Mutations in a nanobody designed against an HTH arsR-type domain-containing protein

The target was an HTH arsR-type domain-containing protein, or possibly one domain of it: MSFANTFKALSHPVRREILDLLKMGKMSAGEIADQFELTGATISHHLSVLKQADLVVESREKNFIYYELNTSVLEDMMVWLADLKGSKKDENE

The starting nanobody, numbered sequentially along its chain, was: EVQLVESGGGLVQTGDSLRLSCAASGSTFIPSIMAWFRQAPGKQRELVARVSRDGSTLYADFAKVRFTISRDTAKQTVYLQMSSLRPEDTAVYYCAVLIKATMYWGQGTQVTVSS

Predicted structure:
Amino acid sequence: MSFANTFKALSHPVRREILDLLKMGKMSAGEIADQFELTGATISHHLSVLKQADLVVESREKNFIYYELNTSVLEDMMVWLADLKGSKKDENE
Amino acid sequence: EVQLVESGGGLVQTGDSLRLSCAASGSTFIPSIMAWFRQAPGKQRELVARVSRDGSTLYADFAKVRFTISRDTAKQTVYLQMSSLRPEDTAVYYCAVLIKATMYWGQGTQVTVSS
């Protein structure tokens, strides 16, 4: 499986910060934007990049779209990195 | 510097209640989100609940019925009321706050639920 889009998505610091925020549970684009001094359009662009990389998934609740971490993609990356390293799974994640 | 002081953990029996509290100090800004996480042995840290400045809450599925999060903005303190505790709730519970896109973590308080 290719991780090219995943690595590109993780390369930008704002996108890593967005993923860190989503550790606090799902958030709407507005809730995410409130944490940054960036435009809603800029945050929406970053969320689109994260979504295309499958790092986040959309869900709908009432009248809002929420974003959640896709931990399955992160787990796949960890397995791939462990195999590349050539050792048993590292418990220091 | 932001400092988080958790309290209220301990050893309890199945079915008991506990109230955790966490006081935030060292910042002039009001946290946009205050939250509780937990980490059981051998498992990844997971969200239990969060509460936003406007009072809105989000709970993990396992917490929705049995746990209640609240915050006291005047004291910059977040609480987690835990009811009907089970052995699977045994974990280190961490307070976390979000201030201007930065997440700060407490040192954790142990909750152990015996059967």

All structures and outcomes here were computed by a prediction model, and none was measured.

The first step made p.Leu58Val + p.Met103Thr in the binder. Leu58 in CDR2 had rested against target Gly25 and Lys26, and Met103 in CDR3 against target Met24. Predicted affinity fell, and the starting design remained the parent sequence. The variant could not be placed reliably, so no contacts explained the loss.

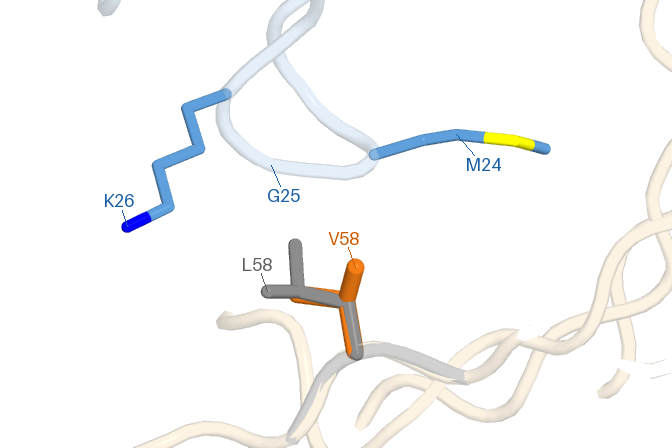
Binder p.Leu58Val is overlaid on the earlier pose, with the old side chain gray, the new one orange, and target Met24, Gly25 and Lys26 blue. Each close-up shows one of several predicted models, with close polar atoms joined by dashes; the discussion ignores those that don't recur across predictions.

Next, p.Ile33Tyr + p.Met103Asn replaced two side chains that had touched target Met24. The pair was predicted to be damaging and was dropped. No dependable pose emerged, but bulkier or more polar neighbors may have suited that methionine poorly.

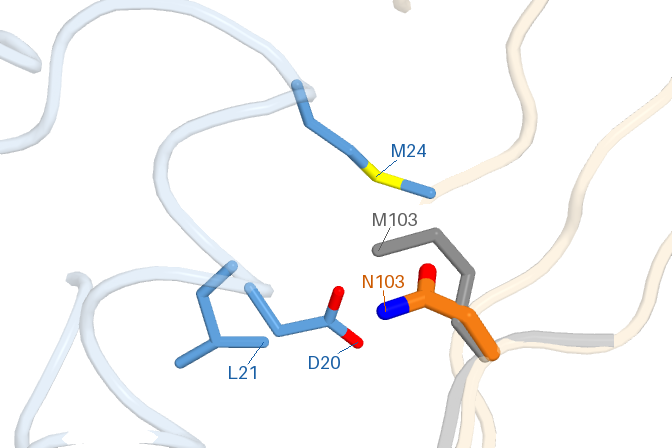
Binder p.Met103Asn is overlaid on the earlier pose near target Asp20, Leu21 and Met24.

In p.Arg53Lys + p.Met103Ile, the old arginine had no lasting target contact, while the methionine lay against target Met24. This variant was predicted to bind more tightly and became the parent sequence. Lys53 also lacked a steady partner, Ile103 still met Met24, and binder Arg50 stopped packing against target Met24 and Met27. The less flexible isoleucine may have fitted better, though the contacts did not explain the gain or separate the mutations.

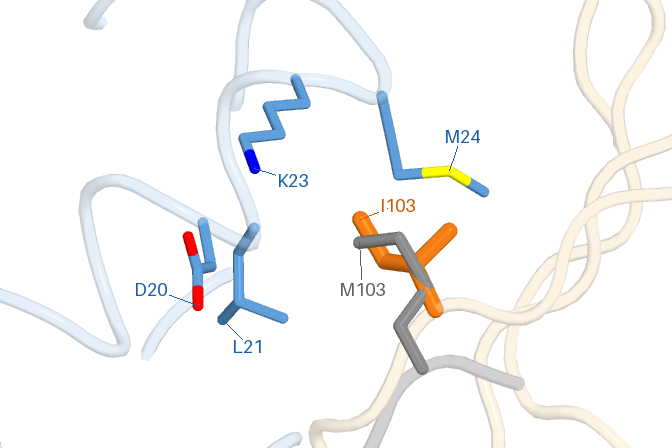
Binder p.Met103Ile is shown with target Asp20, Leu21, Lys23 and Met24.

The following step was p.Ser32Ala + p.Arg50Leu. Ser32 in CDR1 had hydrogen-bonded to target Gln35. Arg50 in CDR2 had hydrogen-bonded to the target backbone at Met24 and Lys26 and formed a salt bridge with Glu31. Predicted affinity decreased sharply, and the pair was discarded. The pose was uncertain, but neither new side chain could form those bonds, a likely cause.

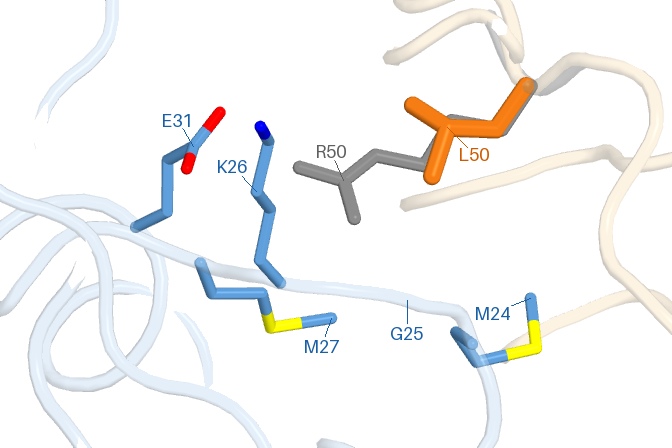
Binder p.Arg50Leu is overlaid on the earlier pose beside target Met24 to Met27 and Glu31.

With p.Ser32Gly + p.Ile103Val, the mutations fell on the serine bonded to target Gln35 and the isoleucine touching target Met24. The variant was predicted to bind far more weakly and was not kept. It had no reliable placement; both residues had shrunk and perhaps no longer reached their partners.

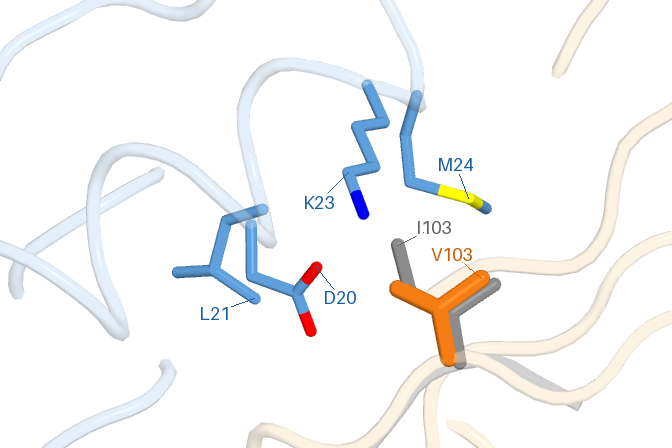
Binder p.Ile103Val appears beside target Asp20, Leu21, Lys23 and Met24.

Then p.Arg50His + p.Leu58His replaced the arginine bonded to the target's backbone and Glu31, and the leucine against target Lys26. Predicted affinity fell steeply, leaving the parent sequence unchanged. New contacts could not be assigned. Histidine, shorter and mostly uncharged, was probably a poor substitute for arginine, although either mutation could have contributed.

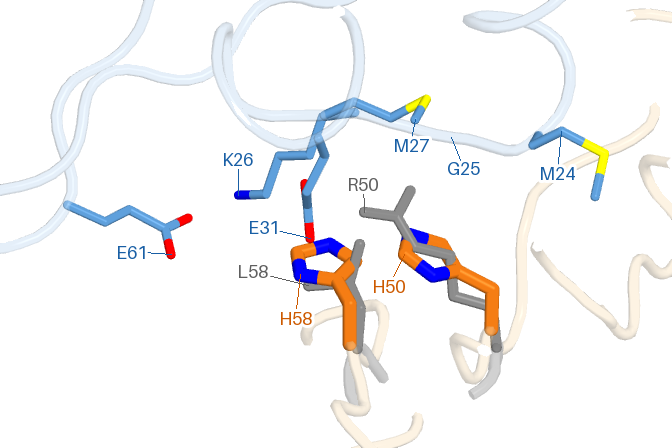
Binder p.Arg50His + p.Leu58His is shown with target Met24 to Met27, Glu31 and Glu61.

On its own, p.Arg50Val changed the residue bonded to target Met24, Lys26 and Glu31. It was predicted to be severely damaging and was rejected. No trustworthy pose resulted, but here the loss belonged to position 50 alone, presumably because valine lacks arginine's reach, charge and side-chain hydrogen-bond donors.

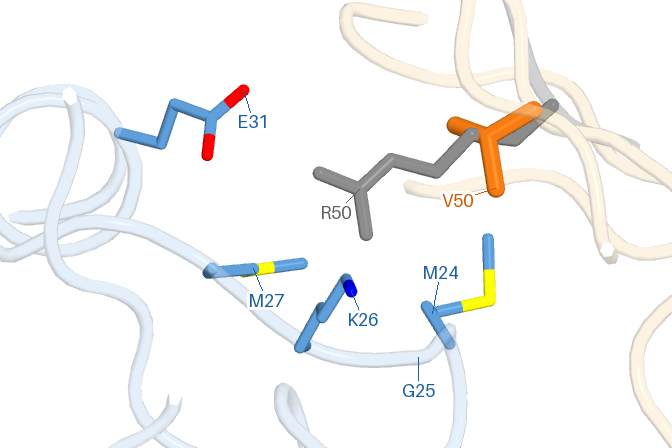
Binder p.Arg50Val is overlaid on the earlier pose near target Met24 to Met27 and Glu31.

Before p.Ser52Met + p.Leu98Asn, Ser52 in CDR2 had no consistent partner, and Leu98 in CDR3 touched target Leu21 and Gln35. Predicted affinity rose, and both mutations were carried forward. Met52 reached target Glu31, and Asn98 lay against target Leu21 and Met24. Binder Ile33 and Arg50 also gained contact with target Met27, as did binder Ile103 with target Asp20. Together, the mutations may have let the surfaces settle more closely.

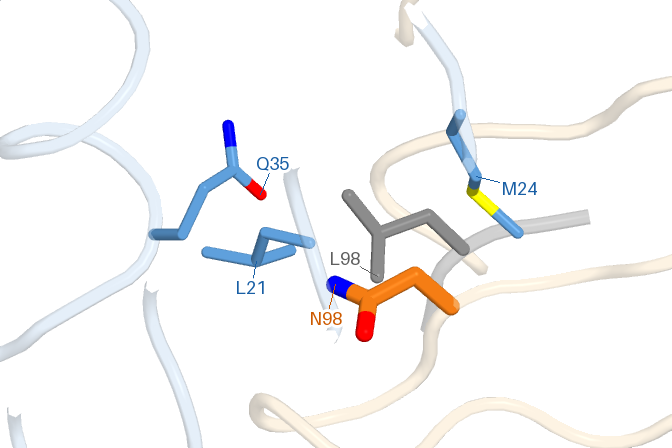
Binder p.Leu98Asn is shown among target Leu21, Met24 and Gln35.

The next step, p.Ile33Val + p.Ala101Asn, altered an isoleucine against target Met24 and Met27 and an alanine against target Phe36. The result was predicted to bind more weakly and was set aside. Val33 kept only Met24, and Asn101 touched target Glu17 instead. Binder Arg50 lost its hydrogen bond to target Gly25 and its contact with Met27, while binder Met52 left target Glu31. The fit around Met27 seemed to have loosened.

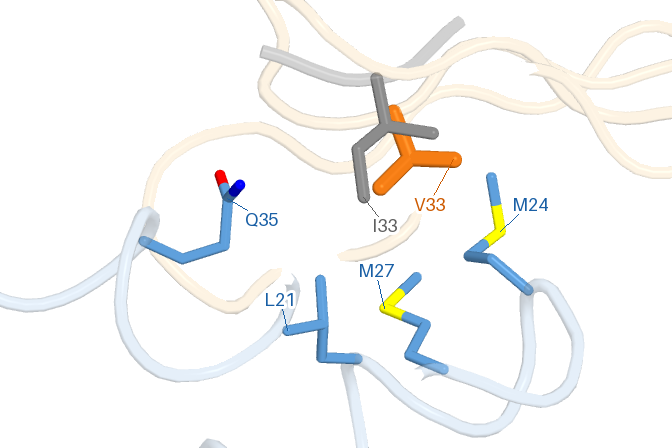
Binder p.Ile33Val appears with target Leu21, Met24, Met27 and Gln35.

For p.Arg50Leu + p.Met52Thr, the old arginine had bonded to the backbone of target Met24, Gly25 and Lys26 and leaned on Met27, while the methionine had touched target Glu31. A large decrease in predicted affinity ruled the pair out. The pose was unresolved, but losing the backbone bonds was a plausible cause.

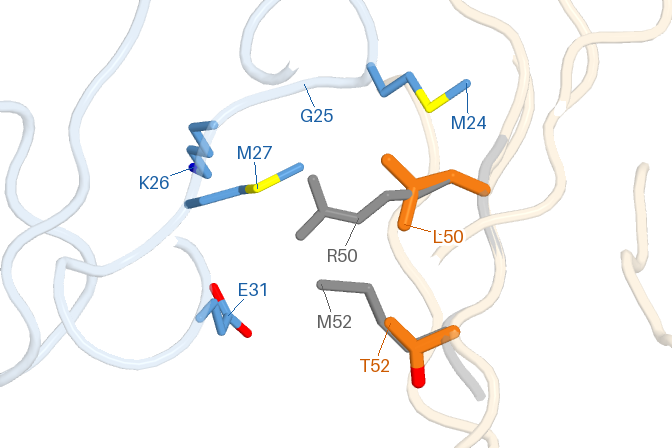
Binder p.Arg50Leu + p.Met52Thr is overlaid on the earlier pose beside target Met24 to Met27 and Glu31.

Another step, p.Arg50Lys + p.Leu58Glu, exchanged the same backbone-bonding arginine and the leucine beside target Lys26. Predicted affinity fell greatly, and neither mutation was retained. There was no dependable structure to read. Keeping a positive charge at 50 did not suffice in this pairing, perhaps because lysine cannot span several backbone oxygens as arginine can.

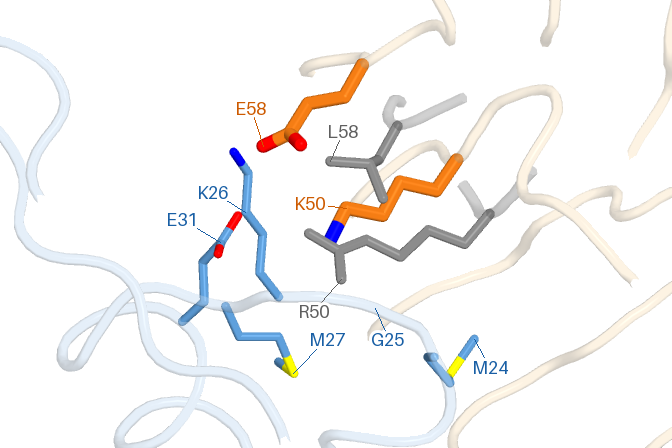
Binder p.Arg50Lys + p.Leu58Glu is shown with target Met24 to Met27 and Glu31.

In p.Arg50Tyr + p.Asn98Ile, the outgoing arginine had engaged target Met24 through Met27, and the asparagine target Leu21 and Met24. The combination was predicted to be highly damaging and was dropped. Its placement was unclear; a rigid ring with one hydroxyl probably could not reproduce arginine's bonds, and isoleucine may have added to the loss.

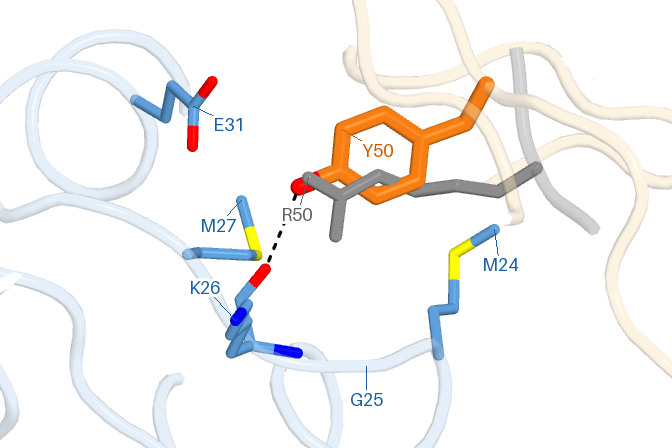
Binder p.Arg50Tyr appears beside target Met24 to Met27 and Glu31.

Then came p.Val97Leu + p.Ile103Gly. Val97 had only grazed target Met24, whereas Ile103 had pressed against target Asp20 and Met24. Predicted affinity decreased, so the parent sequence stood. Leu97 remained at the fringe of Met24, and Gly103 held no lasting contact, making the missing side chain the likelier cause.

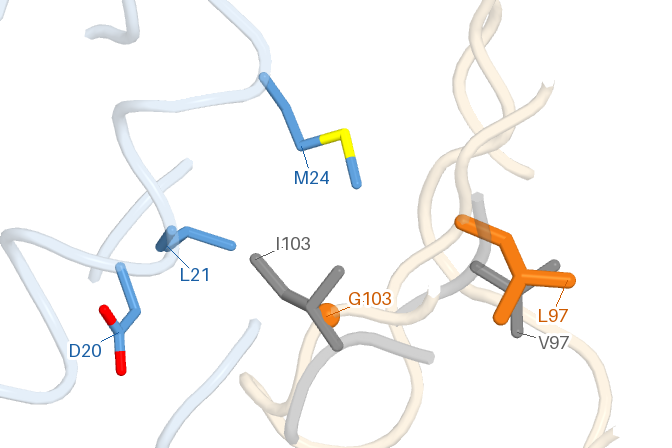
Binder p.Val97Leu + p.Ile103Gly is shown with target Asp20, Leu21 and Met24.

The single mutation p.Asn98Leu restored the original residue where asparagine had touched target Leu21 and Met24. This variant was predicted to bind more weakly, and Asn98 stayed. Leucine kept both contacts and added target Gln35; binder Leu58 gained target Gly25, while binder Arg50 lost target Met27. The contacts gave no clear explanation, though a small amide may suit the polar surroundings of Gln35 better.

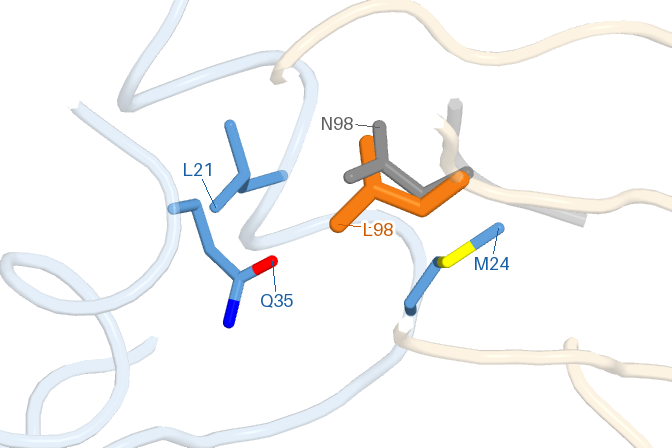
Binder p.Asn98Leu is shown among target Leu21, Met24 and Gln35.

With p.Met52Ser + p.Ile103Thr, the binder gave up a methionine against target Glu31 and an isoleucine against target Asp20 and Met24. Predicted affinity fell sharply, and the variant was discarded. Ser52 found no steady partner, and Thr103 retained only Met24. Smaller, polar side chains probably covered too little of the target.

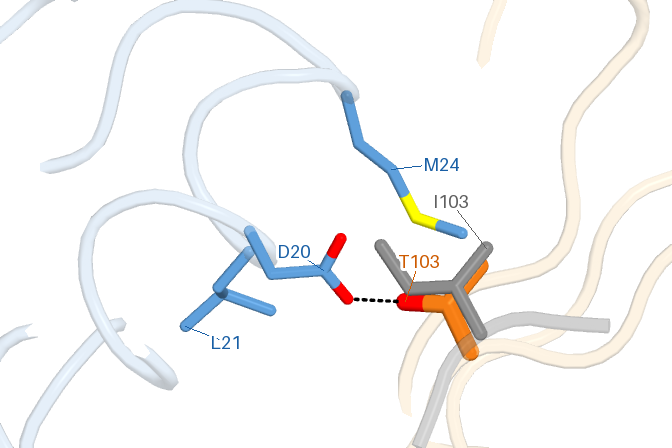
Binder p.Ile103Thr appears with target Asp20, Leu21 and Met24.

Next, p.Arg50Met + p.Ala96Phe replaced the arginine bonded to the target backbone and an alanine that just brushed target Met24. The pair was predicted to be very damaging and was not adopted. No credible pose was found. Methionine's lack of side-chain donors was a likely cause, and phenylalanine may have crowded its neighbors.

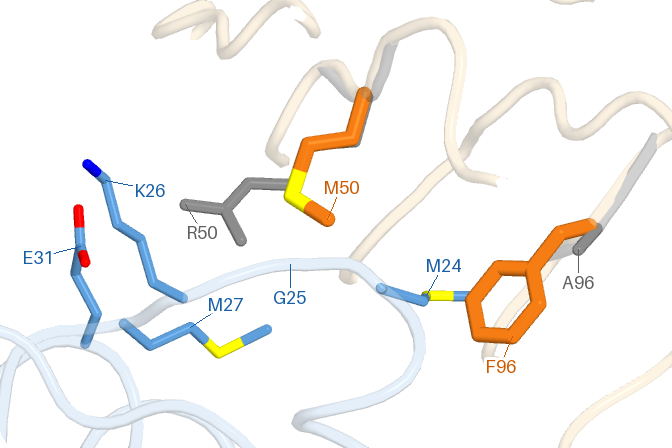
Binder p.Arg50Met + p.Ala96Phe is overlaid on the earlier pose near target Met24 to Met27 and Glu31.

The mutation p.Ser32Phe replaced the serine hydrogen-bonded to target Gln35. It was predicted to be advantageous and entered the parent sequence. Phe32 lay across target Met27, Glu31 and Gln35, and binder Arg50 shifted its packing from target Met27 to Gly25. The ring's broad contact probably outweighed the lost hydrogen bond, compensation that alanine and glycine could not offer.

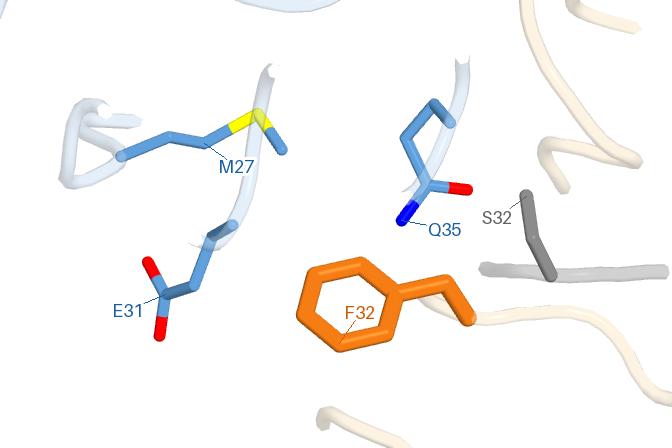
Binder p.Ser32Phe is shown with target Met27, Glu31 and Gln35.

The best design overall carried p.Ser32Phe + p.Ser52Met + p.Arg53Lys + p.Leu98Asn + p.Met103Ile. It was predicted to bind far more tightly than the start, with moderate confidence in the modelled interface. Its sequence was: EVQLVESGGGLVQTGDSLRLSCAASGSTFIPFIMAWFRQAPGKQRELVARVMKDGSTLYADFAKVRFTISRDTAKQTVYLQMSSLRPEDTAVYYCAVNIKATIYWGQGTQVTVSS

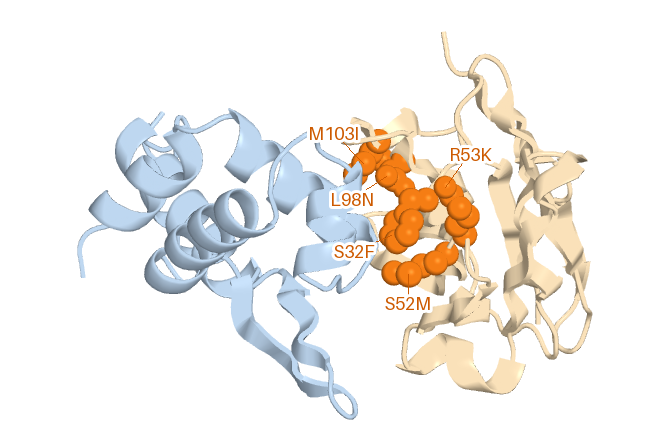
The whole final complex is shown with the target pale blue, the binder pale orange, and side chains that differ from the start as orange spheres.

The predictions most consistently favored arginine at binder position 50, hydrogen-bonded to the target backbone at Met24 and Lys26. They also favored hydrophobic cover for target Met24, supplied by binder Ile33 and Ile103 alongside the unmutated framework residues Phe37 and Leu47. Single mutations supported an aromatic ring at binder position 32 and asparagine over leucine at 98, where the final model showed a hydrogen bond to target Gln35.

Binder Met52 against target Glu31, Leu58 against target Lys26, and Ala101 against target Glu17 and Phe36 completed the interface. Like 33 and 103, these positions changed only in paired mutations, so their individual preferences were less certain. The predictions argued strongly against replacing binder Arg50, and more tentatively against tiny residues at 32, departures from isoleucine at 33 or leucine at 58, and smaller or polar side chains at 52 and 103.